Substitutions in an antibody Fv against a DUF1952 domain-containing protein from Chloroflexota

Target sequence: MFERIVRGIPLWLFREYIEQIGAEGKDDGWLHGEGWRARLTQIEDFEIGSLRVGQVRLEFEGEADSVAGAMAALEPKLMRGGG

Starting Fv, numbered sequentially along each chain (H: marks heavy-chain residues, L: light-chain residues, and target residues have no prefix): VH: QVQLVQSGAEVKKPGSSVKVSCKASGGTSIILGTSWVRQAPGQGLEWMGWIDTDDGETNYAQKFQGRVIITADESSNTAYMELNSLKSEDTAVYYCAKWDLGPVFYLASGRDQVTQIWGQGTMVTVSS VL: DIVLTQTPLSLPVSLGDQASISCRSSQSVVDSKGKFFLHWYLQKPGQSPKLLIYKTSELASGVPDRFSGSGSGTDFTLKISRVEAEDLGVYFCSQDYSGKTQTFGAGTKLELK

Predicted starting complex, target first:
């Protein structure tokens, strides 16, 4: 398992991105792809002065090659949506 | 990485106005707000105001209220600071700055990539 | 406005020394939820200011770990464990408490003896 923090992308859109790379939601709170699963958790906003930015924790589990492939597919979507 | 590039130096007469630009370019980092800070020769830093580029709200230091107008043009990624009714004591280097939260995606176990990026500064000289 | 008072105004050092710079605010810049609004900057000669530390103790991206910050309430300290030539310049503390206004301290010049 590894973990990332993602800023500036709302939870609902982040879920859509993970579904677009081949995951389906299950009753266990995970999004399941082939050889991997991901979990999204809304966490406390990042704050500095009066500025606030939403944060979502991304957790990945699975086979090393499958997780690496899923991450490679996900990263361009995060750059486009967050940036 | 994201860089802030400001307009060039200006020489102005008392009573005139100056408008300094600050363009953000490069990178895909999350960039928040635009602050304007000036520094008279040999002096410290003086905050003038800021703009929240998300909603366009501005806040100005009381000293500059009524003389400064800070704006932003989202289509060109450019913020502006206009200072009116210039006096000789307005001679200073004018800086823009933005919070840079780093990439949208970062390793939770690693160091956070938060910093602040500053423009190169714009010298404004006010003399008769 | 919140006034920030830095001491000393000038700090002569030799390379390799430990250095310590104080910033005192006229009122608390830590809110009731424990959030910090005090930041530290270095301005080297002929350059723009550079953020070193945000929220009292967080190192800005790319800042070496020989820098550290601490404090609470109204009393804050920046420390450099081993001064290097690239650390020379003027250090400013700044606060953005409540987000309505920001102010800077007058600066502390770190210079060679």
């Amino acid at each position: 398992m590894f973990e990332r923090i993602v800023r500036g992308i709302p939870l609902w859109l982040f879920r859509e991105y993970i579904e677009q790379i081949g995951a389906e939601g299950k009753d266990d709170g995970w999004l399941h792809g082939e050889g991997w699963r991901a979990r999204l958790t809304q966490i406390e906003d990042f704050e500095i002065g009066s500025l606030r930015v939403g944060q979502v924790r991304l957790e990945f589990e699975g086979e090393a090659d499958s997780v690496a492939g899923a991450m490679a597919a996900l990263e361009p979507k995060l750059m486009r949506g967050g940036g | 990485q994201v860089q802030l590039v400001q307009s060039g130096a200006e020489v102005k007469k008392p009573g005139s106005s100056v408008k300094v630009s600050c363009k953000a370019s490069g990178g895909t980092s999350i960039i928040l707000g635009t602050s304007w800070v000036r520094q008279a020769p040999g002096q410290g830093l003086e905050w003038m105001g800021w703009i929240d580029t998300d909603d366009g709200e501005t806040n100005y230091a009381q000293k500059f209220q009524g003389r400064v107008i800070i704006t932003a043009d989202e289509s060109s990624n450019t913020a502006y600071m206009e200072l009116n009714s210039l006096k000789s004591e307005d001679t200073a280097v004018y800086y823009c700055a933005k919070w840079d939260l780093g990439p949208v995606f970062y390793l939770a176990s690693g160091r956070d990539q938060v910093t602040q990026i500053w423009g190169q500064g714009t010298m404004v000289t006010v003399s008769s | 406005d919140i006034v920030l008072t830095q001491t000393p105004l000038s700090l002569p050092v030799s390379l390799g020394d430990q250095a310590s710079i104080s910033c005192r605010s006229s009122q608390s810049v830590v809110d009731s939820k424990g959030k910090f609004f005090l930041h530290w900057y270095l301005q080297k000669p002929g350059q723009s200011p550079k953020l070193l530390i945000y929220k009292t103790s967080e190192l800005a991206s790319g800042v070496p770990d020989r820098f550290s910050g601490s404090g609470s309430g109204t009393d804050f300290t920046l420390k450099i464990s081993r001064v290097e030539a690239e650390d020379l310049g003027v250090y400013f503390c700044s606060q953005d408490y409540s987000g309505k206004t920001q102010t800077f301290g007058a600066g502390t010049k770190l210079e060679l003896k």

All structures and outcomes here are computed predictions of the interface, and none is a laboratory measurement.

1. H:L32T changes a CDR-H1 leucine that rests against L51 and V53. The variant scores below the starting design. Threonine still touches L51 but no longer reaches V53, and H:W50 loses L51 as well. A shorter, more polar side chain probably covers this hydrophobic patch less well.

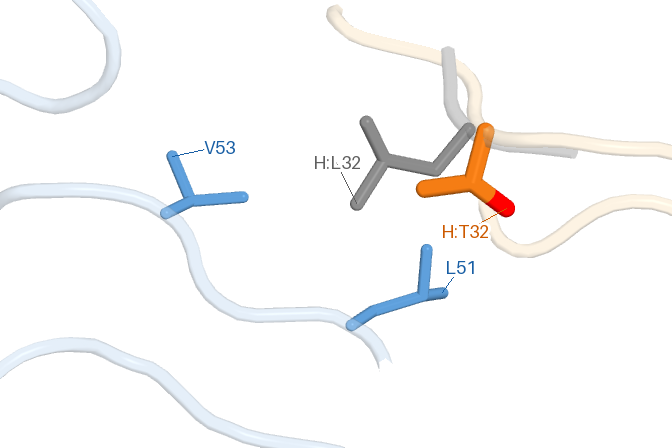
H:L32T beside L51 and V53, with the old side chain in gray, the new one in orange and target residues in blue. The close-ups each come from a single predicted structure, whose polar contacts are dashed; some don't hold up in repeat predictions, and the text doesn't count them.

2. H:W99H replaces a CDR-H3 tryptophan lying against I48 and L51. This is predicted to impair binding. Histidine keeps I48 but loses L51, while L:F37 comes away from G49 and L:K55 from I48. New contacts form with G49 and S50, but they apparently cannot make up for the large nonpolar ring.

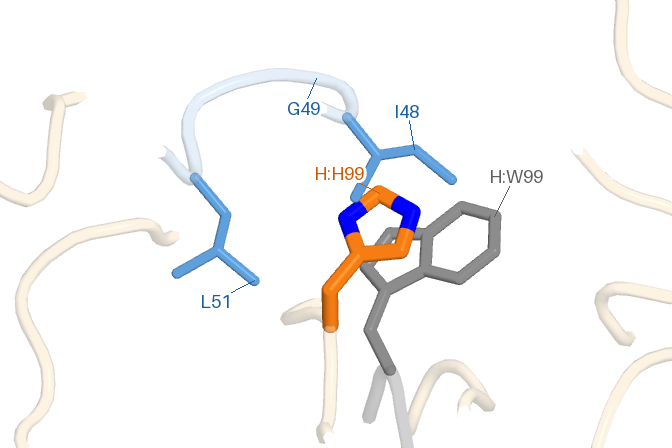
H:W99H with target residues I48, G49 and L51.

3. H:G102P+H:P103F alters neighboring CDR-H3 residues, neither of which has a steady target contact. Predicted affinity increases, and this becomes the running best. The pose shifts: both new residues hydrogen-bond to R7 through their backbones, and the H:F103 ring meets M79 and R80. The loop's pairing with the target strand slides by one residue, so H:F103 takes over R7 from H:V104, and H:F105 now bonds to I5. Moving the proline probably helps, since position 103 gains the backbone NH that proline lacks, but neither substitution is tested alone.

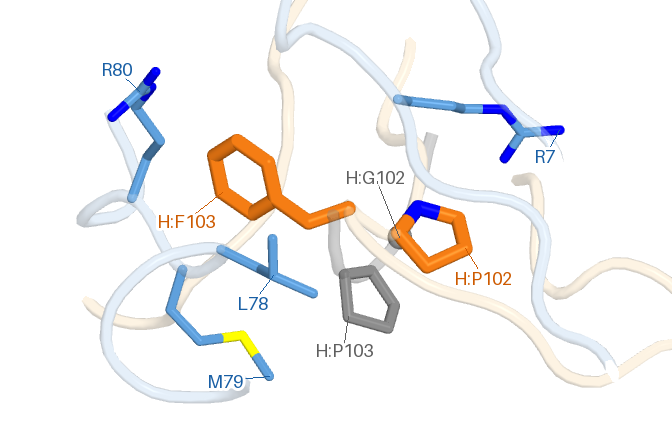
H:G102P+H:P103F with R7, L78, M79 and R80.

4. H:I31R+H:V104R changes an isoleucine with no steady contact and a valine now nestled against R4, V6 and L78. The result is a large predicted loss. H:R31 makes no steady contact either, H:R104 only grazes I5, V6 and E75, and H:F103 loses M79 and R80. A long cation may fit poorly in the tight spot beside R4, though H:I31R could share the blame.

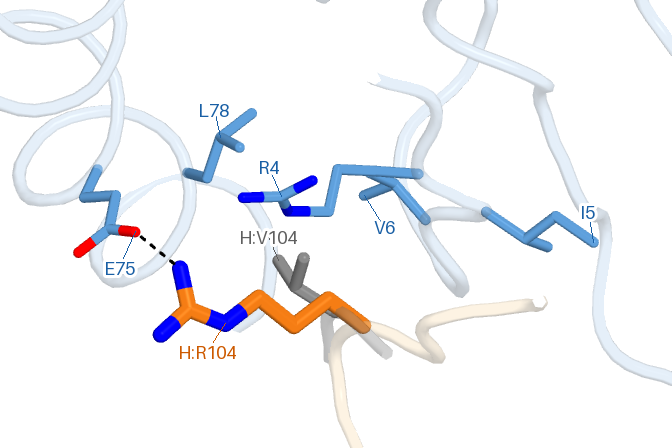
H:V104R with R4, I5, V6, E75 and L78.

5. H:D112Y swaps out the aspartate that forms a salt bridge with R7. It scores far below the running best. The complex cannot be modelled with confidence, so there are no new contacts to interpret. Tyrosine removes the charge and adds bulk, and either could unsettle the loop around R7.

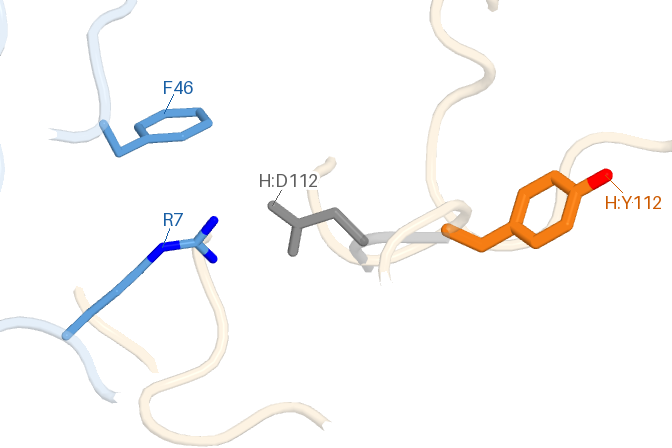
H:D112Y laid onto the earlier design's pose, with R7 and F46.

6. H:G27N+H:L101F+L:Y54F+L:K55Q spans both chains. H:G27 has no steady contact, H:L101 touches R7 and F46, L:Y54 and L:K55 touch I48, and the lysine also hydrogen-bonds to the E47 backbone. The set is predicted to be deleterious. H:F101 extends to L51 and V53, L:F54 keeps I48, and L:Q55 keeps the hydrogen bond but loses I48. Elsewhere, H:I30 leaves R7, H:F103 leaves M79 and R80, and L:D31 sits near the like-charged E47. These costs may outweigh the added packing, but cannot be pinned on one substitution.

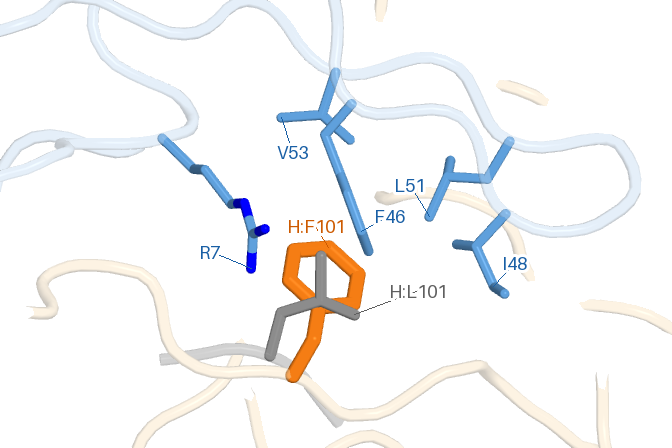
H:L101F with R7, F46, I48, L51 and V53.

7. H:S29T+H:V114G changes a serine without steady contacts and a valine that leans on F46. Predicted affinity decreases sharply, and no reliable pose emerges. Glycine is the likelier cause, as it removes the side chain facing F46 and can loosen the base of CDR-H3, although the pair is not separated.

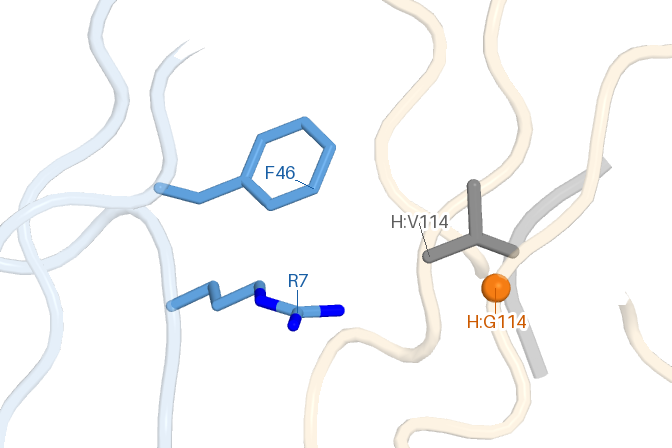
H:V114G with R7 and F46.

8. H:I30Y+H:L101I+H:V104I+H:F105Y changes residues around the target strand. H:I30 touches R7, H:L101 touches R7 and F46, H:V104 touches R4, V6 and L78, and H:F105 lies along I5 and R7. The variant scores below the running best. H:Y30 moves from R7 to G8 and V53, and H:I104 loses V6, while positions 101 and 105 keep their partners. Poorer fit at 30 or 104 is a plausible explanation.

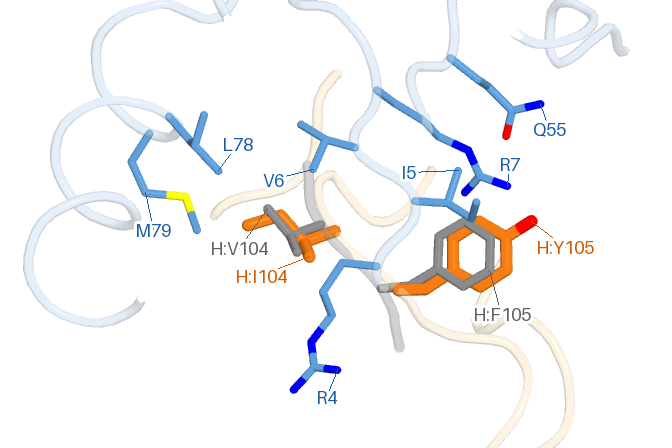
H:V104I+H:F105Y with the R4 to R7 stretch, L78 and M79.

9. H:W50Y+H:D112E makes conservative changes to the tryptophan against L51 and the aspartate paired with R7. This is predicted to impair binding severely. Glutamate keeps the salt bridge, tyrosine only brushes L51, and H:F103 loses R80. Reduced cover of L51 or the longer acid could be responsible, but the contacts do not explain so large a drop.

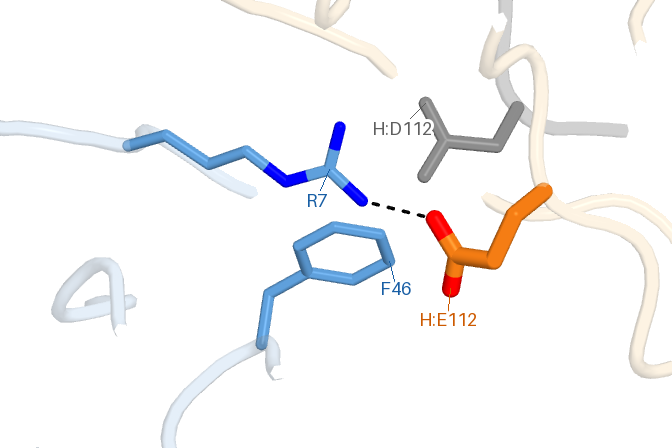
H:D112E with R7 and F46.

10. H:V104S replaces only the valine against R4, V6 and L78. It gives a predicted gain and becomes the running best. Serine gives up L78 but stays against R4 and V6 and adds a hydrogen bond to R4. H:F103 trades R80 for I9 and G82, and H:L107 forms a backbone hydrogen bond with E3. A small polar residue seems to let the loop settle further along the strand, consistent with the poorer showing of variants carrying arginine or isoleucine here.

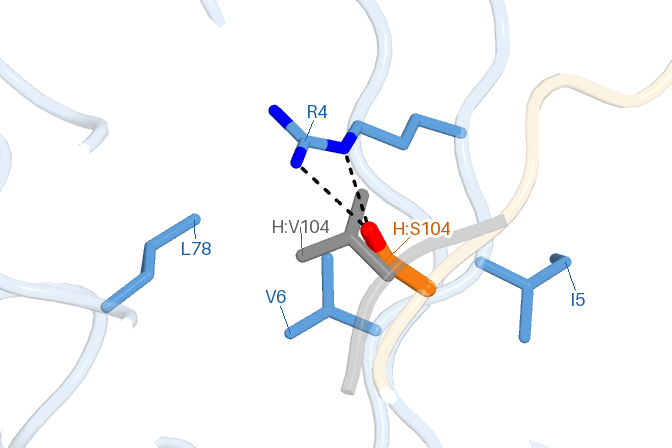
H:V104S with R4, I5, V6 and L78.

11. H:F105Y+L:F37R changes the ring lying along I5 and R7 and a CDR-L1 ring touching G49. The pair is predicted to be neutral and is not kept. Tyrosine preserves the contacts, including the backbone bond to I5. L:R37 touches I48, hydrogen-bonds to the G49 backbone and forms a salt bridge with E47. However, L:K35 loses its own bridge to E47 and L:G99 its bond to S50, so gains and losses may simply cancel.

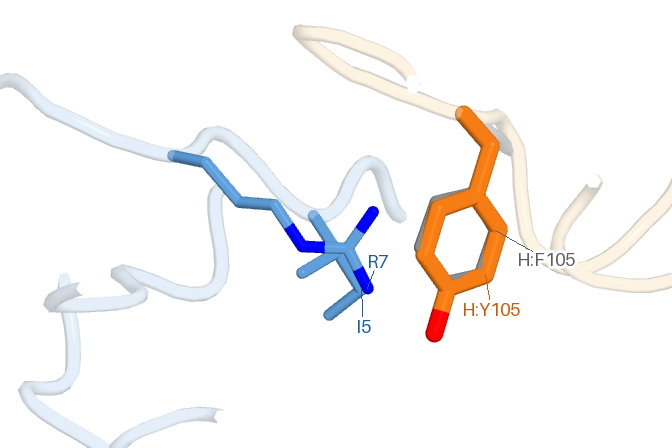
H:F105Y with I5 and R7.

12. H:G33V+H:W99A+H:F103L+L:G99K comes next. H:G33 grazes L51, H:W99 touches I48, and the L:G99 backbone bonds to S50. H:F103 pairs with R7 and sits among V6, I9, L78 and G82. The variant scores far below the running best, with no trustworthy pose. Shrinking the aromatics probably removes important packing, and replacing the glycines may add crowding, but the effects cannot be separated.

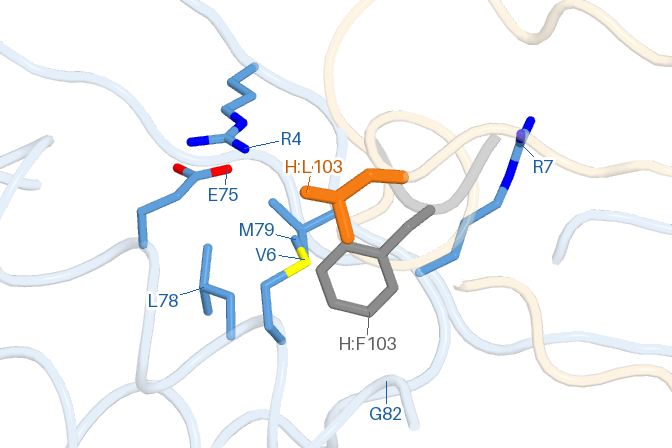
H:F103L laid onto the earlier design's pose, with target residues including V6, R7, L78 and G82.

13. H:L101R+H:S104R+H:Y106W+L:Y54F replaces the leucine on R7 and F46, the serine bonded to R4, the tyrosine on R4 and M71, and the tyrosine on I48. A large predicted loss follows. The pose shifts, and the new heavy-chain residues only skim the target, although L:F54 keeps I48. H:I30 loses R7, and H:L32 and H:W50 lose L51. Bulky cations near R4 and R7 probably disrupt the fit, echoing variant 4.

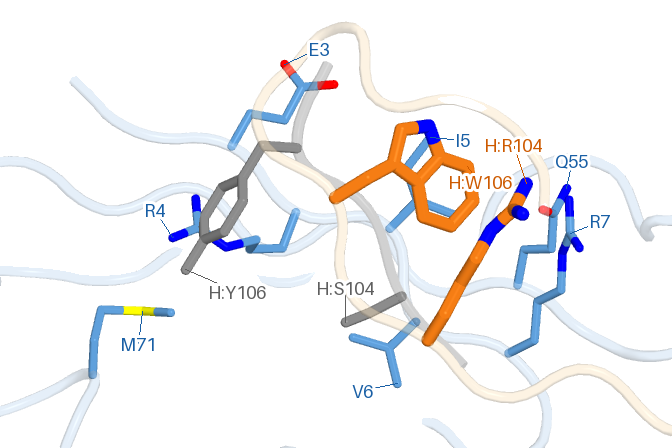
H:S104R+H:Y106W with the E3 to R7 stretch and M71.

14. H:F105Y+H:L107K+H:R111K+H:Q113E stays within CDR-H3. H:F105 pairs with I5 and touches R7, H:L107 pairs with E3 and touches I5, and the other residues have no steady contact. The set is predicted to be beneficial and becomes the running best. The backbone bonds persist, H:Y105 no longer touches R7, and H:K111 and H:E113 make no steady contact. Lysine near the acidic E3 may help, but no salt bridge appears, and the contacts leave the gain unexplained. H:F105Y also occurs in variants 8 and 11, so it cannot simply be given the credit.

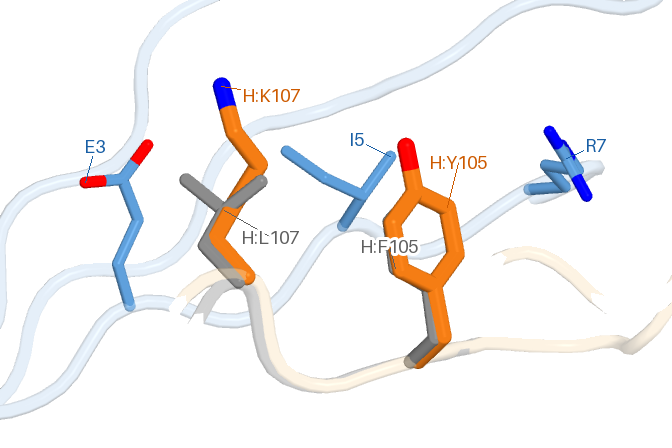
H:F105Y+H:L107K with E3, I5 and R7.

15. H:Y105L+L:F37S replaces the aromatic residues against I5 and G49, respectively. Predicted affinity decreases. Leucine keeps the backbone bond to I5, but its packing moves to R7, which H:L101 loses. Serine makes no steady contact. Lost aromatic packing at either site probably outweighs a new salt bridge between H:K107 and E3 and a hydrogen bond from H:Y106 to R4.

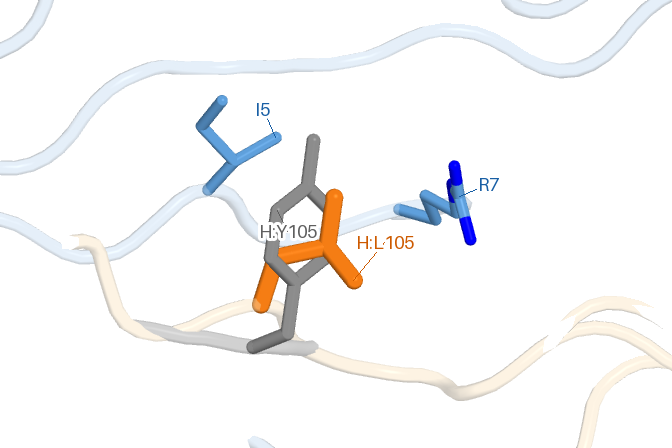
H:Y105L with I5 and R7.

The overall best is variant 14, which scores far above the start and has a confidently predicted interface. It carries H:G102P+H:P103F+H:V104S+H:F105Y+H:L107K+H:R111K+H:Q113E.

Final Fv: VH: QVQLVQSGAEVKKPGSSVKVSCKASGGTSIILGTSWVRQAPGQGLEWMGWIDTDDGETNYAQKFQGRVIITADESSNTAYMELNSLKSEDTAVYYCAKWDLPFSYYKASGKDEVTQIWGQGTMVTVSS VL: DIVLTQTPLSLPVSLGDQASISCRSSQSVVDSKGKFFLHWYLQKPGQSPKLLIYKTSELASGVPDRFSGSGSGTDFTLKISRVEAEDLGVYFCSQDYSGKTQTFGAGTKLELK

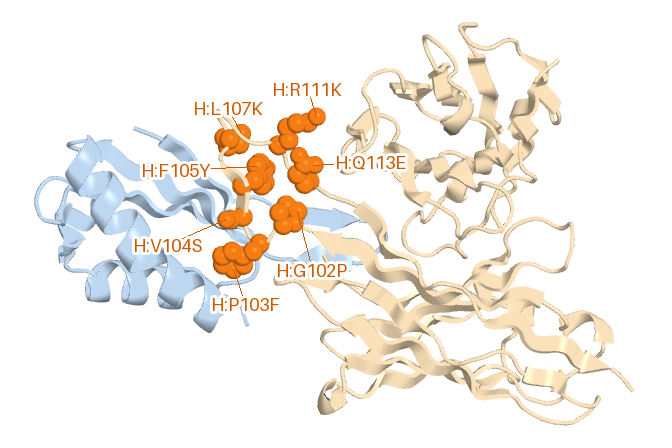
The whole final complex, with the target in pale blue, the binder in pale orange and side chains that differ from the start as orange spheres.

For this target, the predictions favor a CDR-H3 that pairs with the E3 to R7 strand through the backbones of H:103, H:105 and H:107. The preferred loop has proline at H:102, phenylalanine at H:103 against V6, I9 and L78, a small polar residue at H:104 bonding to R4, and an aromatic ring at H:105 over I5. Around R7, they favor aspartate at H:112 and aliphatic residues at H:30 and H:101.

The stretch from F46 to V53 appears to need nonpolar cover: H:V114 on F46, H:W99 on I48, H:L32 on L51 and V53, and H:W50 and L:F37 along S50 and G49. The predictions argue against shrinking those side chains, putting tyrosine at H:112, or placing arginine at H:101 or H:104. Of these warnings, only those for H:32, H:99 and H:112 rest on single substitutions, and the others are less certain.